Q: The target is the sensory rhodopsin transducer from Flavonifractor plautii, with this sequence: MGYKYKWYIPDAYLHSRGTGYFTSHEGCAFINETDRDAHVRFTFYFQDREPMTGYTSVVPARRTKHARFDLMENDKGEPVPMNVGYAVVVESDMDMPVQFSHCDTSQPELTFTTTMVPHITLDRED

The starting minibinder is: NELRIRILKAQIAEVEAAQEALVQKTRKPTNGMLDSDELMAYDREMNALQGRKHDLHQQLKAAQAQ

Modelled complex:
């Protein structure tokens, strides 16, 4: 399957649930305006260990989708790890708007950030 | 007061087990999909469990200060 569109989220972090009132979470939202299903995969990169691979999702034709990193498993049944910094590479066979959101409730002063993620073409030889 | 602390710690452990069970029940394998209704139901239930855990931790903190 040809995954020719890529988005990079260089700094992400899934906090443990802690003892506050709400739980931390993060993930991506997609919109698929086309008449075909979009196939998405995620690769998680770390400072000090090998990347974790095999996380996938589908954004159905003419639909929106939320991929929650706190609710994903890869093809080995491994969840996305908590309490470690990672980068995420998102790949798809379809060019779509991608939004990344991060909610940190590990402290009483919760933080919520969201950003639209532009894709970058990696086959440049200029 | 020692008994109260033990009961609170046990209650916190029960909530943490329920949270983990909810995650395992909800987590999607490869090619799985979680729609907005499923996300709302998960968030509602998880936030209720988390709120209860928070209240128990406050009670534990108060009991330990005595």
């Amino acid at each position: 399957m040809g995954y020719k569109y890529k988005w990079y989220i260089p700094d992400a972090y899934l906090h443990s649930r802690g003892t506050g009132y709400f739980t931390s979470h993060e993930g991506c939202a997609f919109i698929n305006e086309t008449d075909r299903d979009a196939h998405v995969r995620f690769t998680f990169y770390f400072q000090d260990r090998e990347p974790m691979t095999g996380y996938t999702s589908v954004v159905p034709a003419r639909r929106t989708k939320h991929a929650r990193f706190d609710l994903m498993e890869n093809d080995k049944g491994e969840p996305v790890p908590m309490n470690v910094g990672y980068a995420v590479v998102v790949e798809s066979d379809m060019d779509m708007p991608v939004q990344f959101s991060h909610c940190d409730t590990s402290q009483p002063e919760l933080t919520f950030t969201t950003t639209m993620v532009p894709h970058i073409t990696l086959d440049r030889e200029d | 007061n020692e008994l109260r602390i033990r009961i609170l710690k046990a209650q916190i452990a029960e909530v943490e087990a329920a949270q983990e069970a909810l995650v395992q029940k909800t987590r999607k394998p490869t090619n799985g999909m979680l729609d907005s209704d499923e996300l709302m139901a998960y968030d509602r239930e998880m936030n209720a469990l988390q709120g209860r855990k928070h209240d128990l931790h406050q009670q534990l903190k108060a009991a330990q200060a005595q």

A: All structures and effects on binding described here come from computer prediction, with none measured at the bench.

Q: What does M33F do in the binder's loop?

A: M33 has no contacts to assign, because the starting design cannot be placed reliably on the target. The variant is about as good a predicted binder as the start, which remains the template. F33 lies against target P60 and K65, but trading one large hydrophobic side chain for another brings no evident gain.

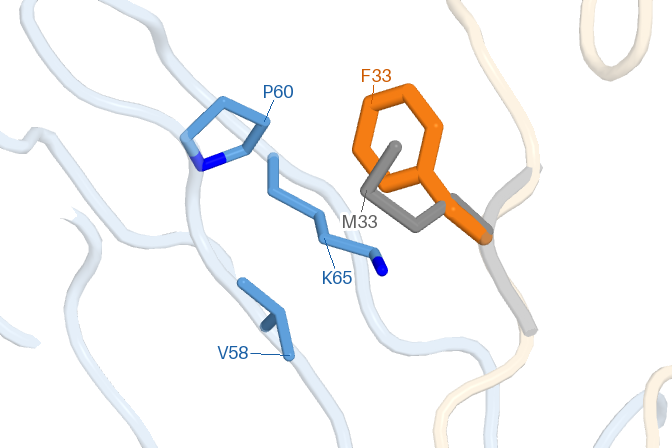
M33F near target V58, P60 and K65, with the old side chain gray, the new one orange and target residues blue. Each close-up shows one of several predicted models, with close polar atoms joined by dashes; the discussion ignores those that don't recur across predictions.

Q: And K28R, in the first helix?

A: K28 likewise has no known partner. The calculation is indifferent to this substitution, so it is not kept. The binder's placement stays uncertain, and arginine preserves the positive charge, perhaps changing too little to matter.

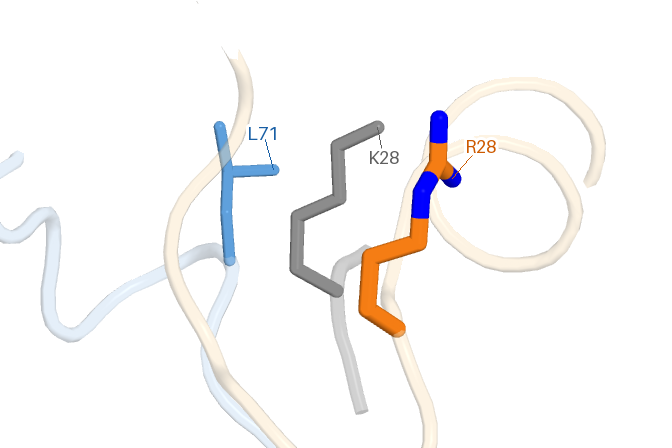
K28R shown with target L71.

Q: What about M33S in the loop, with S36D and N47D in the second helix?

A: None of the old residues has a defined contact. This variant is a better predicted binder and becomes the template. The binder now has a discernible position, with light contacts from S33 to target S57 and K65, from D36 to T64, K65 and H66, and from D47 to Y21 and F22. Small polar side chains may suit these surfaces, though this variant alone cannot apportion the credit.

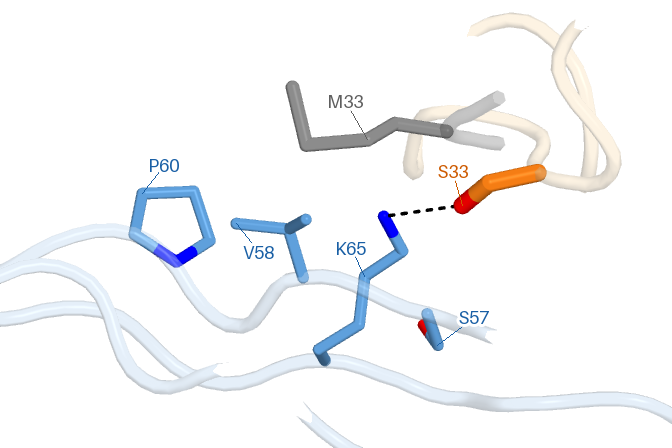
M33S beside target S57, V58, P60 and K65.

Q: How do R27M, G32Y and Q50F fare together?

A: R27, in the first helix, rests against target L71, E73 and P79, and loop residue G32 grazes T56, M72 and E73. Q50, in the second helix, hydrogen-bonds to the backbone of target R17, G18 and G20 while lying along Y21, F22 and T23. The combination is strongly disfavored by the calculation and is dropped. No reliable placement survives. Phenylalanine cannot make glutamine's hydrogen bonds, and tyrosine may crowd the loop, but any of the substitutions could be responsible.

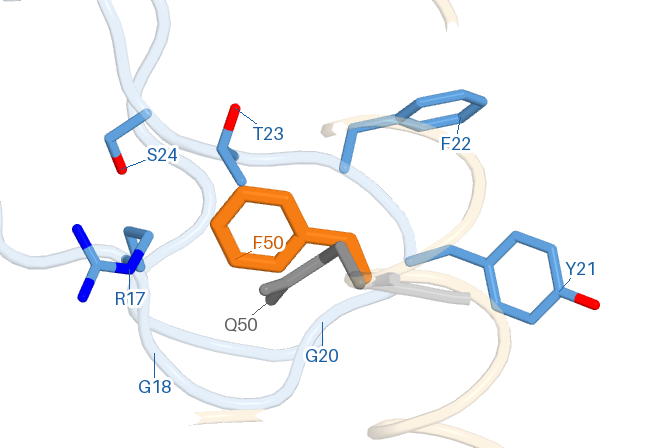
Q50F overlaid on the earlier pose, with target R17, G18 and G20 through S24.

Q: What happens with E20H, L39F and G51S?

A: E20, in the first helix, forms a salt bridge with target R17. In the second helix, L39 sits against target H66 and R68, and G51 brushes Y21. The result is a poorer predicted binder, so the template stands. The docking becomes uncertain. Losing the negative charge or enlarging either of the other residues could explain it.

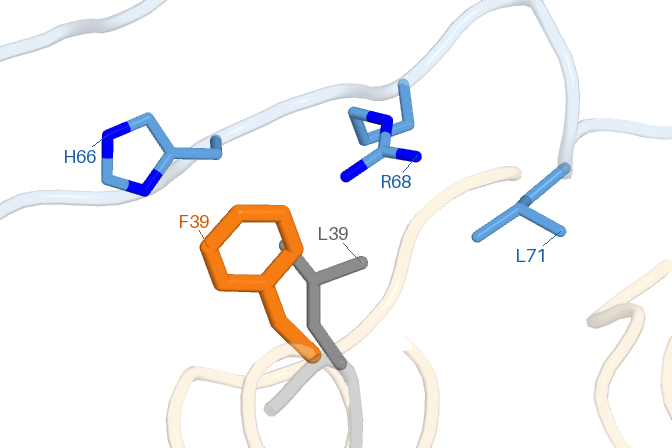
L39F next to target H66, R68 and L71.

Q: What is the effect of K53I?

A: K53, in the second helix, hydrogen-bonds to the backbone of target G18, but also holds its positive charge near target R17. The substitution is computed to be favorable and is carried forward. I53 makes only glancing contact with target G18 and T19, and the binder's M46 and Q50 lose their contacts with R17. Relief of charge repulsion probably outweighs those losses.

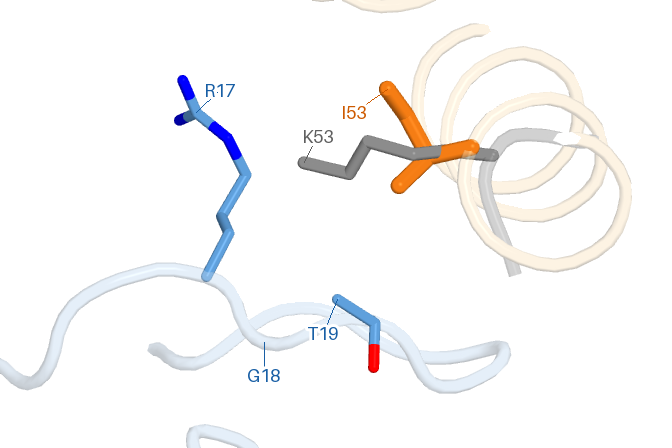
K53I alongside target R17, G18 and T19.

Q: What comes of M46Y?

A: M46, in the second helix, leans on target T23. Tyrosine gives a much poorer predicted binder, and methionine stays. The complex no longer takes a dependable shape, suggesting that a broad, rigid ring does not fit where the flexible chain did.

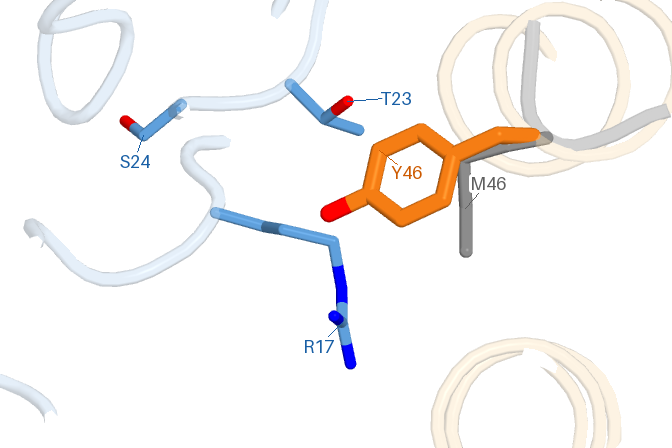
M46Y superimposed on the earlier pose, with target R17, T23 and S24.

Q: How does E16D compare with the template?

A: E16, in the first helix, has no lasting contact with the target. The calculation disfavors the substitution, and it is left out. D16 does gain a salt bridge with target R17, so the contacts do not explain the result. Aspartate's weaker tendency to form a helix is one possibility.

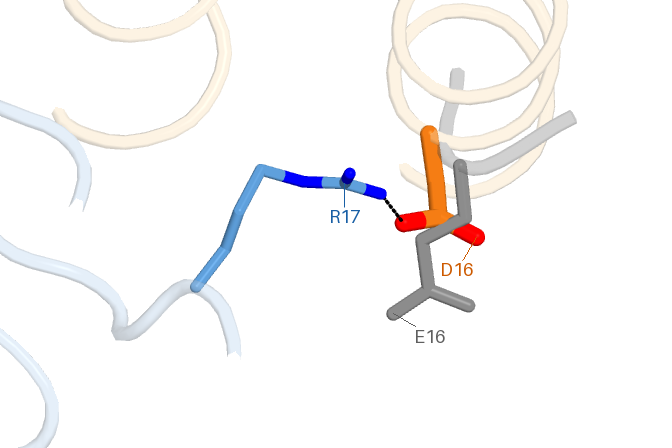
E16D with target R17.

Q: And H54D?

A: H54, in the second helix, hydrogen-bonds to target Y21 and the backbone of T19, and nestles against G20 and Y21. The substitution is computed to be highly unfavorable, so histidine is retained. The variant has no trustworthy placement. Aspartate is probably too short to reproduce those bonds, and it has no ring to lay against the target loop.

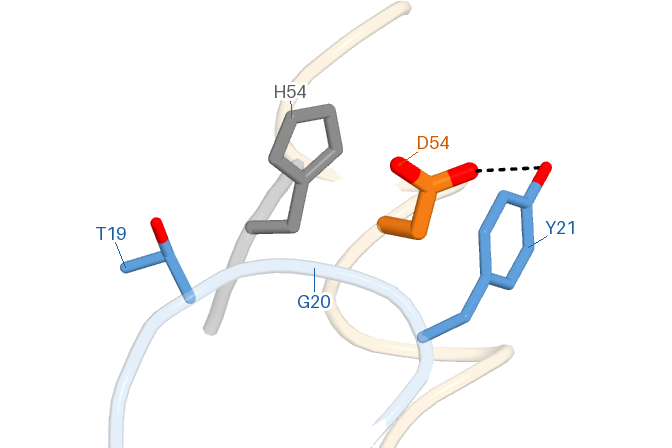
H54D facing target T19, G20 and Y21.

Q: What about combining R27I, L39W and Y42W?

A: R27 contacts target L71, E73 and P79, L39 contacts H66 and R68, and Y42, in the second helix, lies against L71. Together they make a far poorer predicted binder, and none is kept. The model cannot settle on a docking. The tryptophans may overfill the space around target R68 and L71, and isoleucine lacks arginine's reach, but these effects cannot be separated.

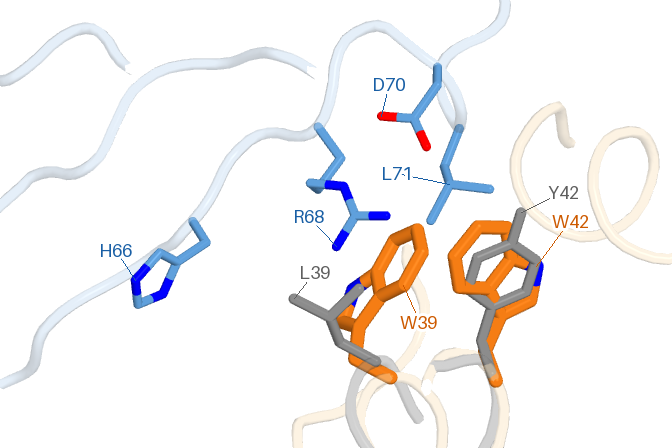
L39W and Y42W overlaid on the earlier pose, with target H66, R68, D70 and L71.

Q: What does Y42M do by itself?

A: It replaces the ring that covers target L71. The calculation strongly disfavors this, and tyrosine stays. Again the binder's position becomes unclear. Methionine is hydrophobic too, so tyrosine's particular size and flat shape seem to matter, either against the target or within the binder's own fold.

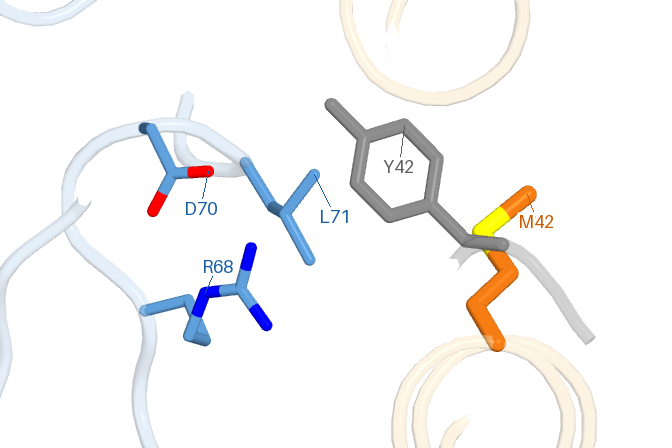
Y42M near target R68, D70 and L71.

Q: And E20L alone?

A: In the current template, E20 only skims target R17. Leucine is computed to be very unfavorable and is discarded. No well-defined complex remains, which is more than such a light contact would suggest. Attraction between the glutamate and arginine may help orient the binder, which would also fit the variant containing E20H.

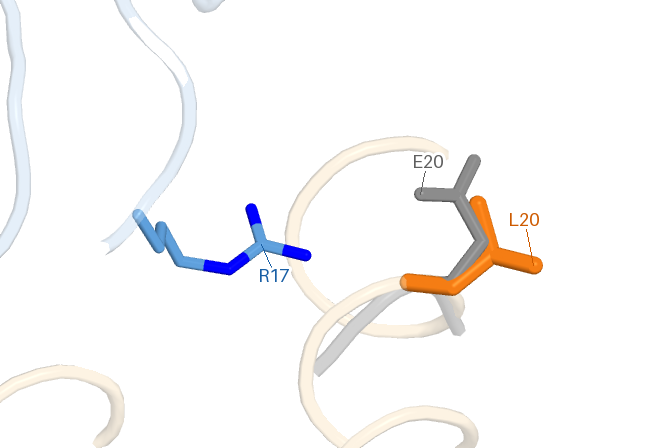
E20L superimposed on the earlier pose, with target R17.

Q: How does D43M turn out?

A: D43, in the second helix, makes a salt bridge with target R68. This variant is a much poorer predicted binder, so the template is unchanged. M43 has only faint contact with R68. A neutral side chain cannot pair with that charge, which likely accounts for the decline.

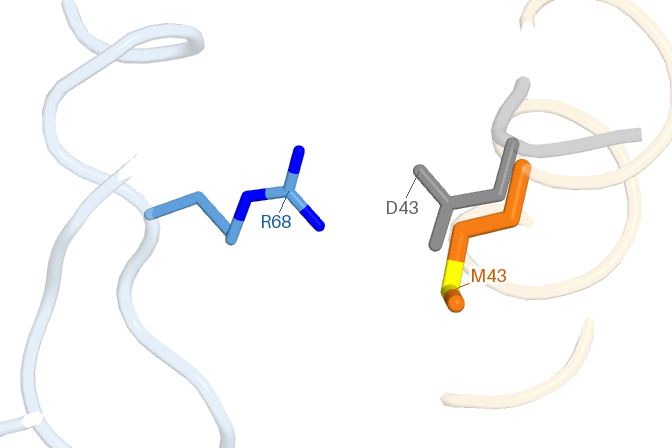
D43M opposite target R68.

Q: What happens when S33M restores the original loop residue?

A: S33 hydrogen-bonds to target S57 in this template. The reversal is disfavored by the calculation, and serine is kept. M33 lies against target V58 and P60 instead. The binder's R27 gains contact with target M72 and its D47 with F22, but its L34 loses a backbone hydrogen bond to K65. Serine's value is now isolated: a small hydroxyl group seems to seat the loop better than a large hydrophobic group, consistent with phenylalanine offering nothing over methionine.

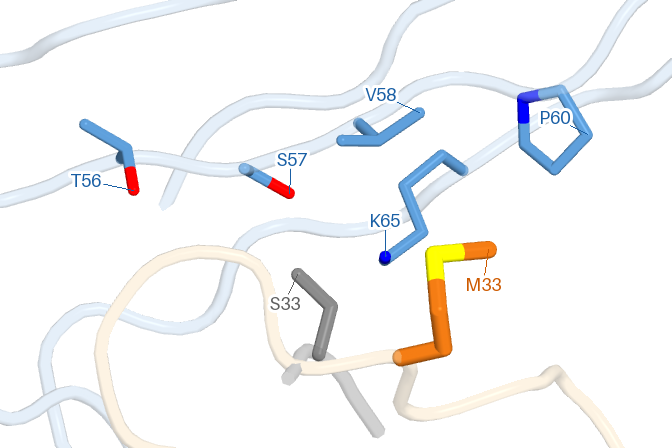
S33M among target T56, S57, V58, P60 and K65.

Q: What about T26F?

A: T26, in the first helix, touches target L71. Phenylalanine makes a poorer predicted binder and is not adopted. F26 finds no consistent partner on the target. Elsewhere, the binder's M46 gains contact with target R17, while its H54 loses the hydrogen bond to Y21. The ring may be too large for threonine's place, shifting the binder.

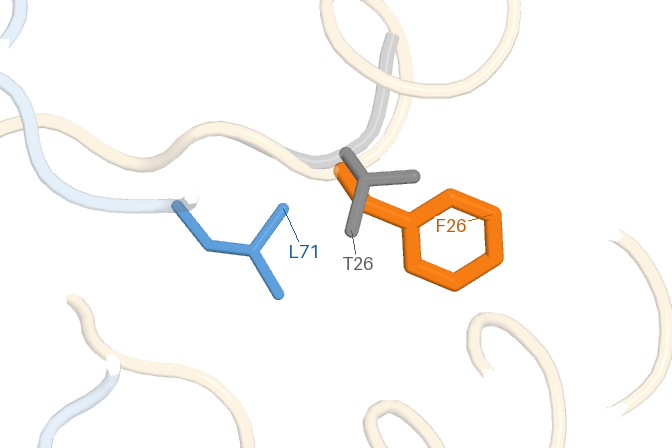
T26F beside target L71.

Q: What does P29E do?

A: P29, at the end of the first helix, lightly contacts target E73. The variant is a far better predicted binder and becomes the template. E29 itself has no persistent target contact, but the loop after it gains hydrogen bonds: N31 to the backbone of target E73, and the backbone of G32 to those of target R68 and L71. The binder's R27 loses contact with target P79, and its L34 loses the backbone bond to K65. Removing proline's rigid ring probably lets the loop fit the target more closely, so the benefit may owe little to glutamate's charge.

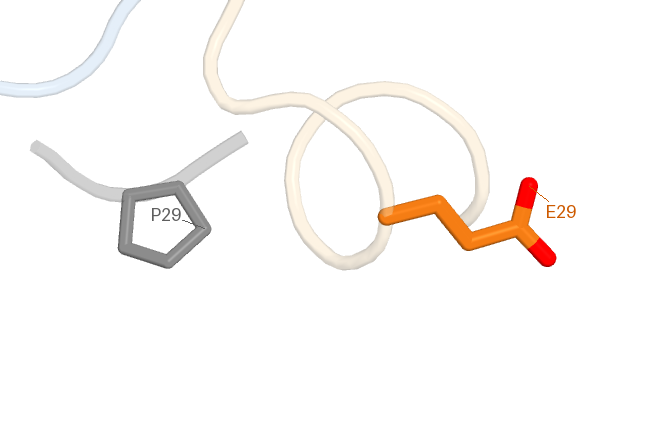
P29E, with the old binder laid onto the new pose and no target residue near enough to draw.

Q: And L34A?

A: L34, in the loop, shares a backbone hydrogen bond with target H66 and tucks its side chain against R68 and L71. The substitution is computed to be strongly unfavorable, so leucine remains. A34 merely grazes target K65 and H66. The binder's R27 regains target P79 and the backbone of its S33 bonds to K65, but S33 no longer rests against S57, and D36 loses its hydrogen bond to H66. Leucine's bulk appears to anchor the loop and position its neighbors.

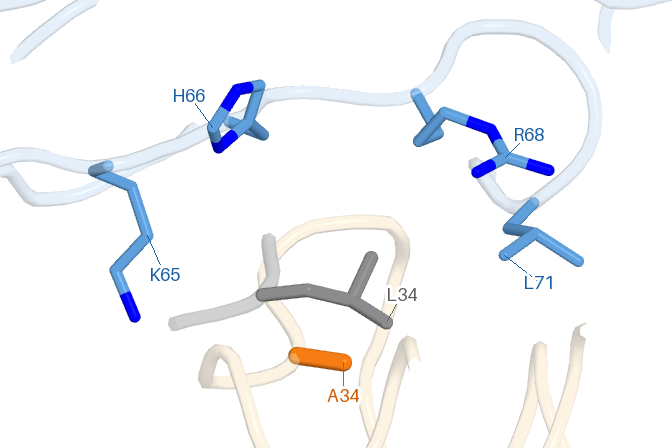
L34A with target K65, H66, R68 and L71.

Q: How does M46L fare?

A: M46 still lies against target T23. The calculation disfavors leucine, and the template keeps methionine. L46 maintains the T23 contact, and the binder's Q19 gains a hydrogen bond to target R17, so the contacts offer no clear explanation. Taken with M46Y, the result suggests a preference for a slender, unbranched chain.

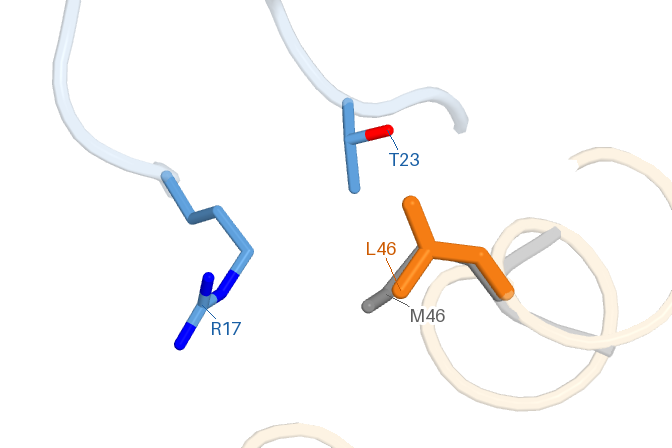
M46L near target R17 and T23.

Q: Which design is best overall?

A: It is the template carrying P29E, M33S, S36D, N47D and K53I, a far better predicted binder than the start, with a confidently modelled interface: NELRIRILKAQIAEVEAAQEALVQKTRKETNGSLDDDELMAYDREMDALQGRIHDLHQQLKAAQAQ

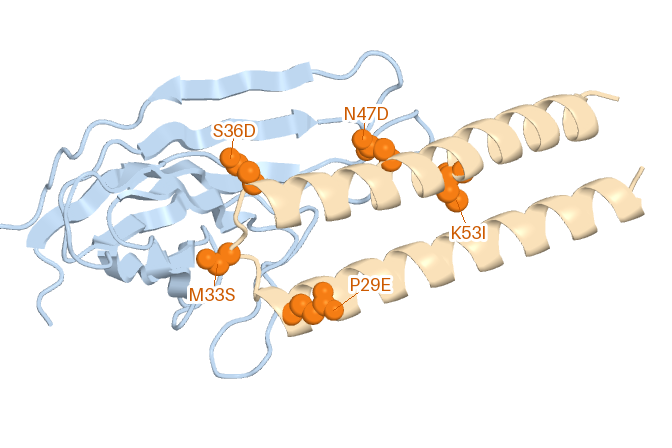
The final complex, with the target pale blue, the binder pale orange and side chains that differ from the start as orange spheres.

Q: What does this target want from a binder?

A: The predictions favor a binder that engages two regions. Around target H66, R68 and L71, they favor leucine at binder position 34, tyrosine at 42 and a negative charge at 43 to pair with R68. T26, R27 and L39 add contacts there, although 27 and 39 were changed only in combinations. The binder's loop does best with serine at 33 bonding to target S57, and with glutamate instead of proline at 29, which appears to free G32 to pair with the target's backbone.

Along the target loop from R17 to T23, the predictions favor histidine at binder position 54 for its ring and hydrogen bonds, and flexible methionine at 46. Q50 also bonds to that loop's backbone, though it was never changed alone. Near target R17, they favor glutamate at binder position 20 and a neutral residue in place of lysine at 53.

They disfavor bulky rings at 26 and 46, trimming the side chain at 34, and removing the negative charges at 20 and 43. An added contact is not enough by itself: E16D gains a salt bridge yet is a poorer predicted binder, while P29E is favored without any steady contact of its own.